The target is a PIN domain-containing protein from Phyllobacteriaceae.

Target sequence: MPLAVDTNVLARALVDDGSEQAAESRRCMIANEIYVPDSVLLETEWVLRSRLKLSREEINALFAGLLSVPSTTFENKRRMADVVVAHKEGLDFADALHLHSAKGCDAMLTYDEEFIRRSRKIAGATPVRKP

Starting nanobody, numbered sequentially along the chain: QVQLQESGGGLVQAGGSLRLSCAASGSSPRINAMGWYRQAPGKQRELLASIIGLGTIVYADSVKDRFTISRDNAKNTVYLQINSLKPEDTAVYYCNSGDYSDLDGADEYWGQGTQVTVSS

This is the structural model for those sequences.
């Protein structure tokens, strides 16, 4: 039976600051099958970027590492791998998640010009355009 | 409050090596990440290497074969060994750190920078 993690548990496991909370989070994630909801991963990215001031490259490396842990599961692991690649290629993490969650749709609609422009670099992705 | 002081820059011939140091001082006992950036004239500042928390290490693809980051926790010092230097590595090298007490926020700190000049 997998255990789901909340954002603060995941953030502490990813960024081990030497605290007891970090040690507990890491021990729990090692000893169990862990489920990470997409919403938790999205919020964790925001915490890492906005609160902890980590760079795109640092966050990308942490998430790529998380994907490599066999006992960690996601809503769709292949989709999340694609999200991590798109993020490395320059999409904001949220945009990458939205884009790959819309697989099978005719288009992703947005007013965000940067999202439109950056999505063109992502091979095989759902077309992104204005309404 | 954290203060960062870089050292170890200078003039070196192509193919040579330097070891940059960044000493952290101040009142904070913990640092989320410490890293090295560089900025060449007219270019954007770019991440070279970072140590996140207690041990996850990130390298930029452009330097991962030639640069090595390490940390001496007892001295609160982060090092960047830069090998096989090329004229293109000429830049000001900056140390960066984040500092926090929990997940609610962090202050970001930058050093003054140390010049590395690689002659052909």
């Amino acid at each position: 039976m997998p255990l789901a993690v909340d954002t603060n548990v995941l953030a502490r496991a990813l960024v081990d600051d030497g605290s007891e909370q970090a040690a507990e989070s890491r021990r729990c994630m090692i000893a169990n099958e862990i489920y990470v909801p997409d919403s938790v991963l999205l919020e964790t990215e925001w915490v890492l970027r906005s609160r902890l001031k980590l760079s795109r490259e640092e966050i990308n490396a942490l998430f790529a590492g998380l994907l490599s842990v066999p006992s960690t599961t996601f809503e769709n692991k292949r989709r999340m791998a694609d999200v991590v690649v798109a993020h490395k290629e320059g999409l904001d993490f949220a945009d990458a998640l939205h884009l790959h969650s819309a697989k099978g749709c005719d288009a992703m609609l947005t007013y965000d010009e940067e999202f439109i422009r950056r999505s063109r670099k992502i091979a095989g992705a759902t077309p992104v355009r204005k309404p | 409050q954290v203060q960062l002081q870089e050292s170890g820059g200078g003039l070196v011939q192509a193919g040579g090596s330097l070891r940059l140091s960044c000493a952290a001082s101040g009142s904070s006992p913990r640092i989320n990440a410490m890293g090295w950036y560089r900025q060449a004239p007219g270019k954007q500042r770019e991440l070279l290497a970072s140590i996140i928390g207690l041990g996850t290490i990130v390298y930029a693809d452009s330097v991962k074969d030639r640069f090595t980051i390490s940390r001496d926790n007892a001295k609160n010092t982060v090092y960047l060994q830069i090998n096989s230097l090329k004229p293109e590595d000429t830049a000001v090298y900056y140390c960066n750190s984040g500092d926090y007490s929990d997940l609610d926020g962090a202050d970001e700190y930058w050093g003054q920078g140390t010049q590395v000049t690689v002659s052909s």

All structures and effects here are computed rather than measured, with each outcome drawn from a comparison of predicted interfaces.

## Tryptophan at 32

What does N32W in CDR1 do? It is predicted to be deleterious. Asn32 only grazes the target's Val15, and with a bulky indole in its place the nanobody cannot be placed confidently, so the cause is unclear. The starting design remains the template.

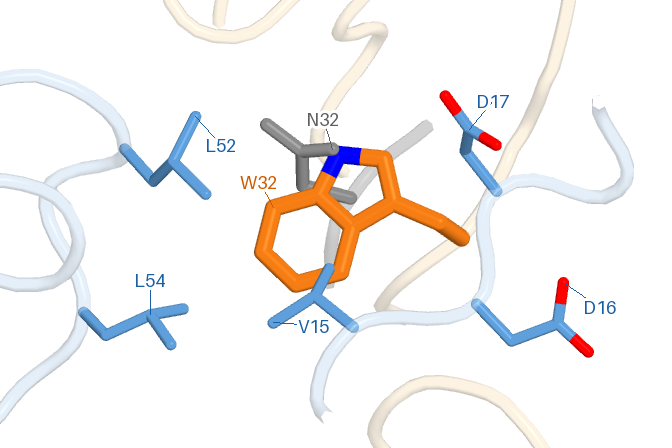
N32W near target Val15 and Asp17, with the old side chain gray, the new one orange and target residues blue. Only one of the repeated predictions is pictured each time, with dashes for its possible hydrogen bonds; some don't hold up in repeat predictions, and the text doesn't count them.

## Positions 53 and 106

How do G53Y in CDR2 and A106L in CDR3 fare together? Predicted affinity is far lower. Gly53 skims target Val15 and Asp16, while Ala106 rests on target Leu52 and forms a backbone hydrogen bond with Arg51. Either larger residue might crowd the interface, but no reliable pose emerges to show which.

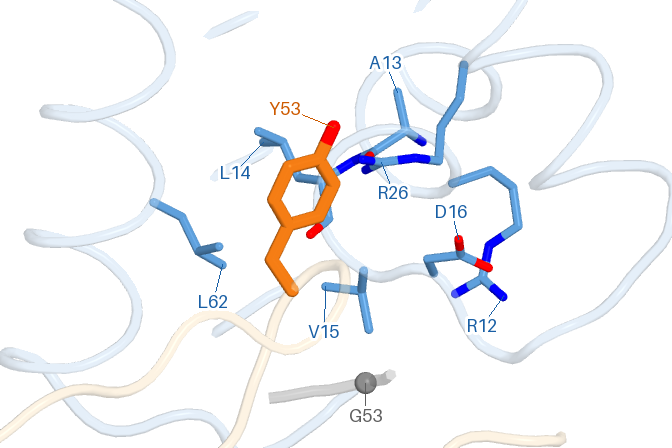
G53Y laid onto the template's pose, near target Val15 and Asp16.

## Positions 52 and 100

What about I52V in CDR2 with Y100W in CDR3? The pair is predicted to be neutral. Tyr100 lies against target Leu52, and the larger tryptophan also reaches Val15, Asp17 and Leu54. Meanwhile, binder position 52 trades target Val15 for Leu54, and the binder loses its salt bridge to Asp17 and its backbone hydrogen bond to Asp16. Gains and losses may cancel, and the template stays.

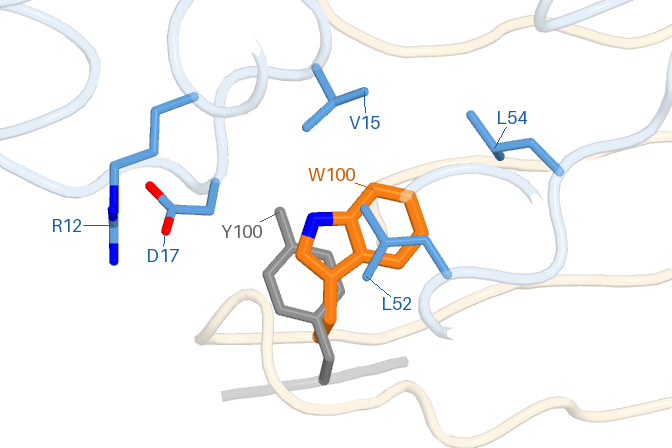
Y100W beside target Val15, Asp17, Leu52 and Leu54.

## Leucine at 104

What follows from D104L in CDR3? It is expected to reduce affinity. Asp104 makes only slight contact with target Arg51, but its negative charge may suit that neighbor better than a hydrocarbon does. The variant's pose is too uncertain to check this.

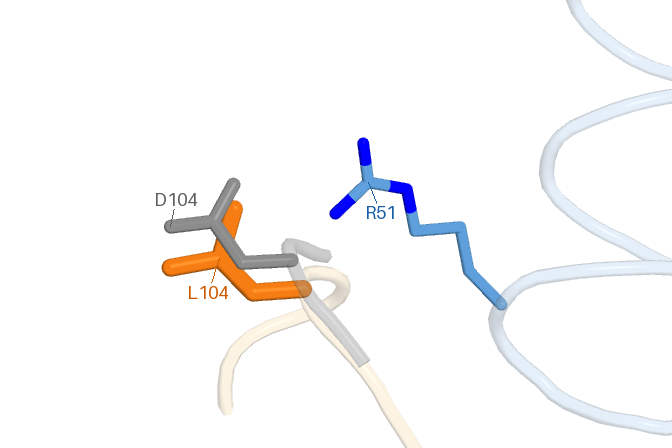
D104L beside target Arg51.

## Asparagine at 58

How does the complex respond to V58N in CDR2? The mutation is predicted to destabilize it. Val58 sits against Glu57, Glu58 and Ala61 on a target helix. A polar amide is probably a poorer partner for alanine and the glutamates' carbon stems, though the variant has no dependable pose.

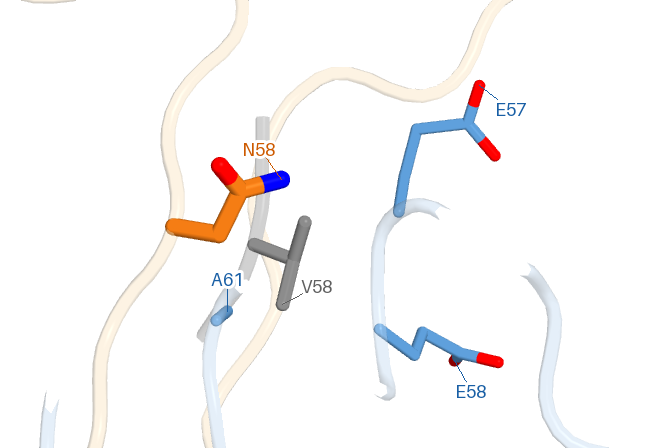
V58N beside target Glu57, Glu58 and Ala61.

## Tryptophans at 52 and 106

What happens with I52W and A106W together? They are predicted to be damaging. The binder's Ile52 nestles among target Val15, Glu58 and Leu62, and its Ala106 meets target Leu52. Either site may lack room for an indole, but the variant cannot be positioned with confidence, and neither mutation can be blamed individually.

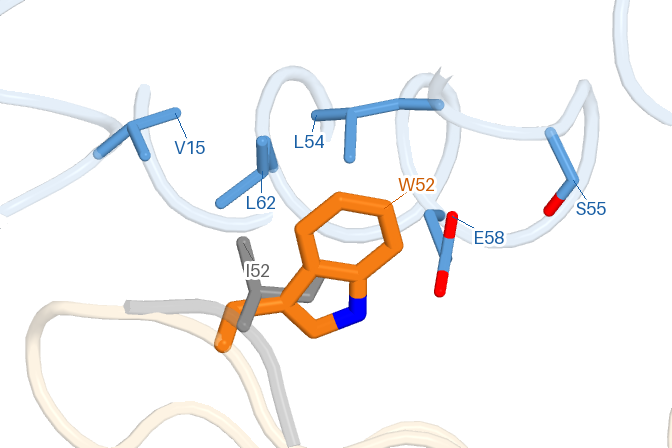
I52W laid onto the template's pose, near target Val15, Glu58 and Leu62.

## Tryptophan at 100

What does Y100W do alone? Predicted affinity is much higher, and this variant becomes the template. Where tyrosine engages only target Leu52, tryptophan spans Val15, Leu52 and Leu54. Covering this hydrophobic patch apparently outweighs losing the binder's Arg30 salt bridge to Asp17 and its Leu103 contact with Leu52. The comparison also suggests that I52V cancels the benefit in the earlier pair.

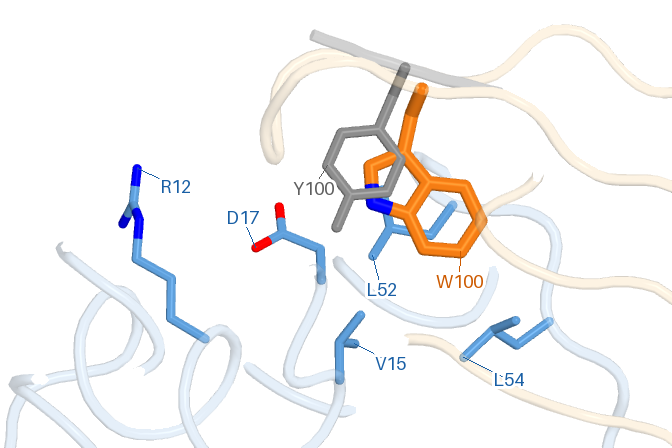
Y100W beside target Val15, Leu52 and Leu54.

## Serine at 105

How does G105S in CDR3 compare with the new template? It is predicted to be deleterious. Gly105 brushes target Arg51 and Leu52, while serine brushes only Arg51. So faint a change does not explain the result.

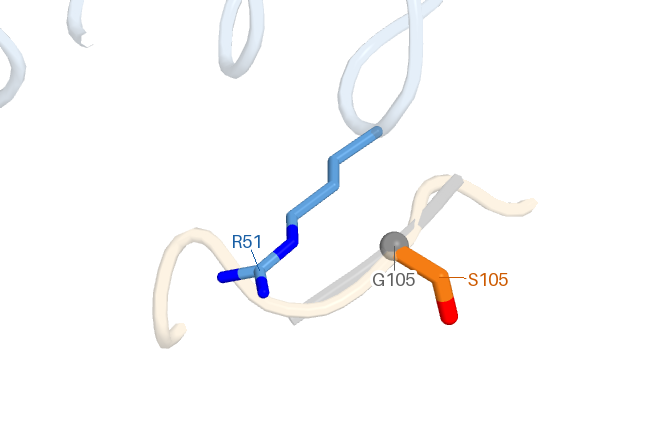
G105S beside target Arg51.

## Positions 33 and 101

What comes of A33R in CDR1 with S101D in CDR3? The pair is predicted to stabilize the complex greatly and is carried forward. Ala33 hardly reaches target Leu54, whereas arginine lies along it and forms a salt bridge with Glu58.

Asp101 has no lasting target contact, where serine grazed Asp17, but neighboring Trp100 now touches and hydrogen-bonds to Asp17. The binder's Thr56 loosens from target Leu62. The salt bridge is an appealing explanation, although this variant cannot separate the mutations.

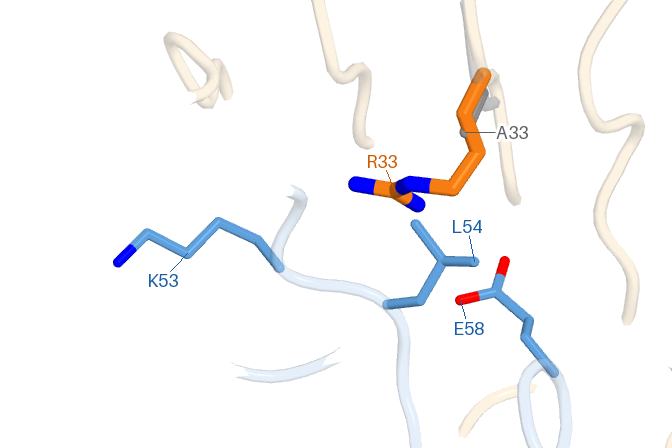
A33R beside target Leu54 and Glu58.

## Leucine at 56

What is the effect of T56L in CDR2? Predicted affinity is lower. Thr56 lightly touches target Leu14 and Leu62, while leucine settles against Val15. The binder's Ile52 loses Leu62, and Trp100 no longer leans on Asp17, so the added hydrophobic contact may come at its neighbors' expense.

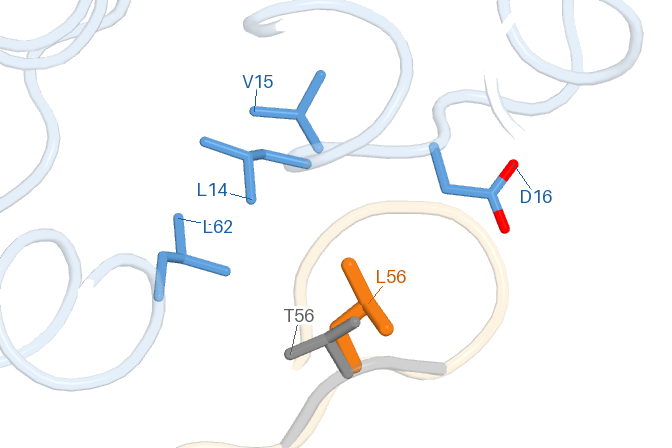
T56L near target Leu14, Val15 and Leu62.

## Arginine at 54

What changes with L54R in the binder's CDR2? The mutation is predicted to be tolerated, with no clear gain, and is not kept. Like leucine, arginine contacts target Asp16 and Gly18 and preserves the backbone hydrogen bond to Asp16. It adds no salt bridge, which suggests that the main chain does much of the work here.

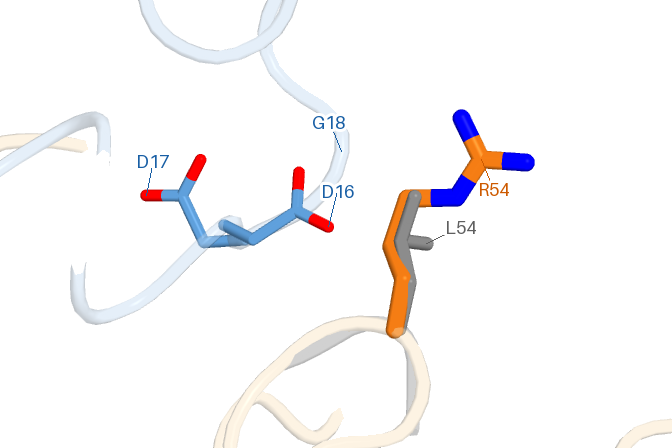
L54R beside target Asp16, Asp17 and Gly18.

## Asparagine at 105

How does G105N fare? It is predicted to be neutral, so glycine stays. Both residues merely skim target Arg51, although the binder's Trp100 eases away from Asp17. Asparagine is larger than serine, so simple crowding cannot account for serine's penalty.

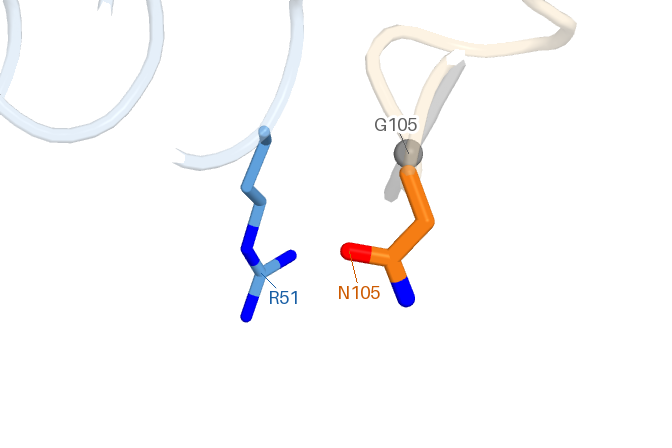
G105N beside target Arg51.

## Leucine at 52

What does the isomer swap I52L do? It is expected to reduce affinity. Isoleucine contacts target Val15, Glu58 and Leu62, and of these leucine keeps only Leu62. The binder's Leu54 shifts toward Val15 and Arg26, losing its backbone hydrogen bond to Asp16. That bond also disappears in the variant with valine at 52, so isoleucine's particular shape seems to hold CDR2 in place.

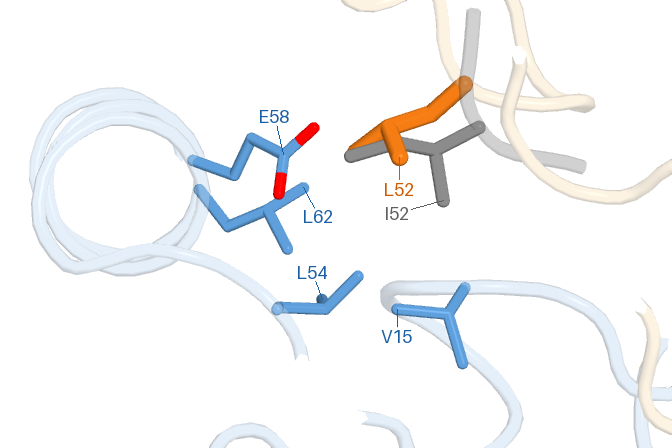
I52L near target Val15, Glu58 and Leu62.

## Positions 53 and 108

What if G53Y is paired with E108D in CDR3? The combination is predicted to be severely damaging. Tyr53 presses against target Asp17 and Gly18, and the hydrogen bonds from binder Leu54 to Asp16 and from Trp100 to Asp17 both vanish. The shorter Asp108 gives up a faint contact with target Lys53. Tyrosine may be wedging the loops apart, though its effect is not isolated.

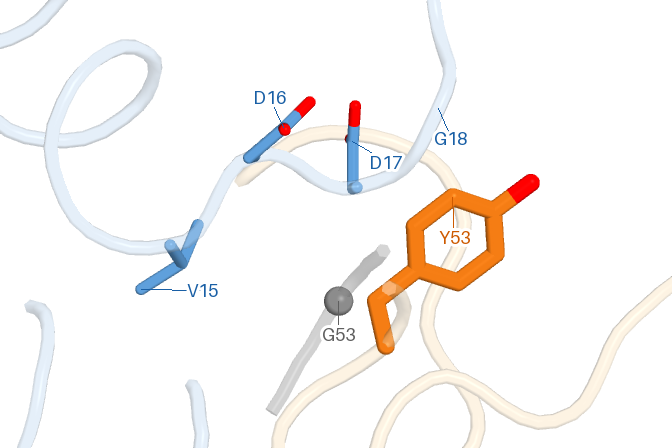
G53Y beside target Asp16, Asp17 and Gly18.

## Isoleucine at 33

Where does R33I lead? Predicted affinity is much lower. Isoleucine still rests on target Leu54 but cannot form the salt bridge to Glu58, and the binder's Trp100 loses its hydrogen bond to Asp17. Hydrophobic contact alone seems insufficient here, which supports a major role for arginine in the earlier gain.

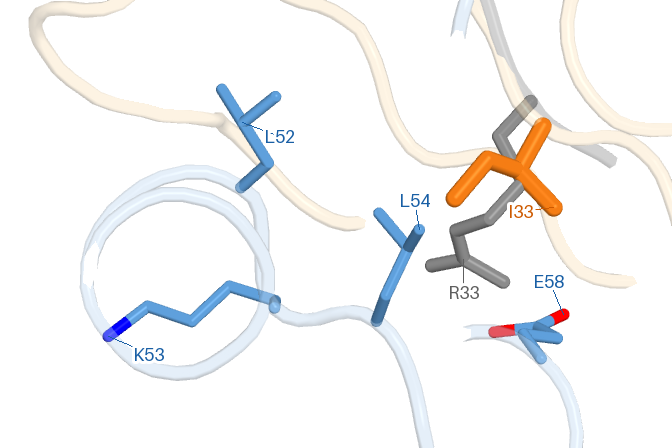
R33I near target Leu54 and Glu58.

## Positions 54 and 103

How do L54K in CDR2 and L103W in CDR3 combine? They are predicted to destabilize the complex. Lys54 keeps the backbone bond to target Asp16 but loses Gly18. Leu103 contacts target Asn8, Ala11 and Arg12, while tryptophan leaves Asn8, extends to Val15, Val47 and Leu52, and hydrogen-bonds to Asp17.

Trp100, however, loses both Val15 and Asp17. The tryptophans may be competing for one surface, though the lysine could also contribute.

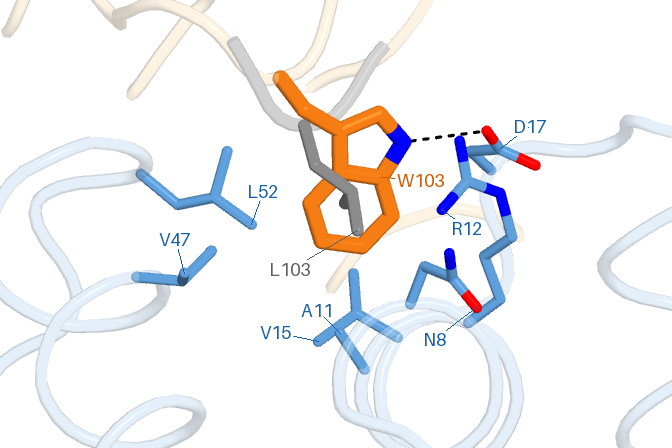
L103W among target Ala11, Arg12, Val15, Asp17, Val47 and Leu52.

## Positions 55 and 56

What do G55R and T56N do together in CDR2? They are predicted to be beneficial, and the variant becomes the template. Gly55 has no stable contact, whereas arginine forms a salt bridge with target Asp16 and lies against Arg26, despite their like charges.

Where threonine only grazed the target, Asn56 hydrogen-bonds to the backbone of Leu14 and Val15 and contacts Leu62. An amide can satisfy backbone groups as the leucine tried here cannot, but either mutation could be driving the gain.

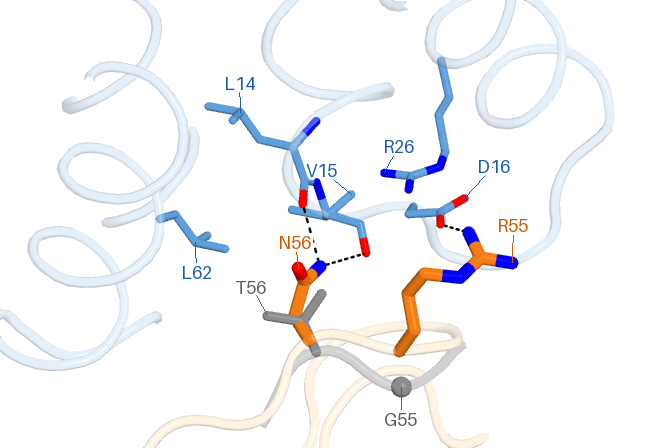
G55R and T56N beside target Leu14, Val15, Asp16, Arg26 and Leu62.

## Lysine at 53, threonine at 108

What results from G53K with E108T? The pair is expected to reduce affinity sharply and is not kept. The binder's Lys53 reaches target Asp17 without forming a salt bridge, and Thr108 makes firmer contact with target Lys53 than glutamate did. Binder Leu54 loses Asp16, backbone bond included, and Ile52 loses Glu58. As with tyrosine, a side chain at binder position 53 may displace CDR2, though again a second mutation is present.

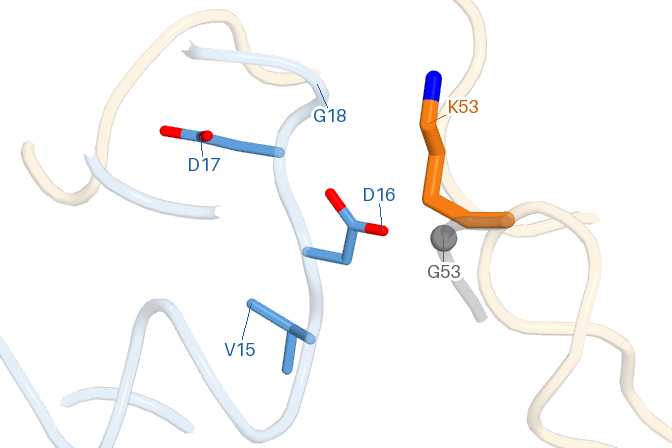
G53K near target Val15, Asp16, Asp17 and Gly18.

## What the target wants

The best design carries A33R, G55R, T56N, Y100W and S101D. Its interface is confidently modelled, and its predicted affinity is far above that of the starting nanobody.

Final sequence: QVQLQESGGGLVQAGGSLRLSCAASGSSPRINRMGWYRQAPGKQRELLASIIGLRNIVYADSVKDRFTISRDNAKNTVYLQINSLKPEDTAVYYCNSGDWDDLDGADEYWGQGTQVTVSS

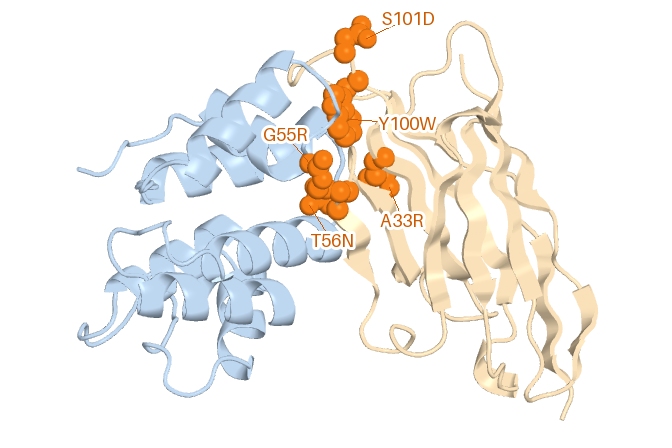
The final complex, with the target pale blue, the binder pale orange and the mutated side chains as orange spheres.

The predictions favor a well-fitted hydrophobic center. Tryptophan at binder position 100 covers target Val15 and Leu52 and hydrogen-bonds to Asp17. Isoleucine at 52 fits against target Val15, Glu58 and Leu62, and valine at 58 meets Glu58 and Ala61.

Around that center, they favor complementary polar groups. Arginine at 33 pairs with target Glu58, while Arg55 and Asn56, tested only together, engage Asp16 and the backbone before it. Binder position 54 accepts leucine or arginine, both retaining the backbone bond to Asp16. The final model also has salt bridges from binder Asp61 and Asp102 to target Lys88 and Arg12, though neither position was varied.

The predictions argue against reshaping Ile52, replacing Arg33 or Asp104 with a hydrophobic residue, or introducing Trp32, Leu56, Asn58 or Ser105. Gly53, Ala106 and Leu103 also look safest unchanged, although they were only altered in pairs. Throughout, added bulk is favored only where it leaves the existing fit largely intact.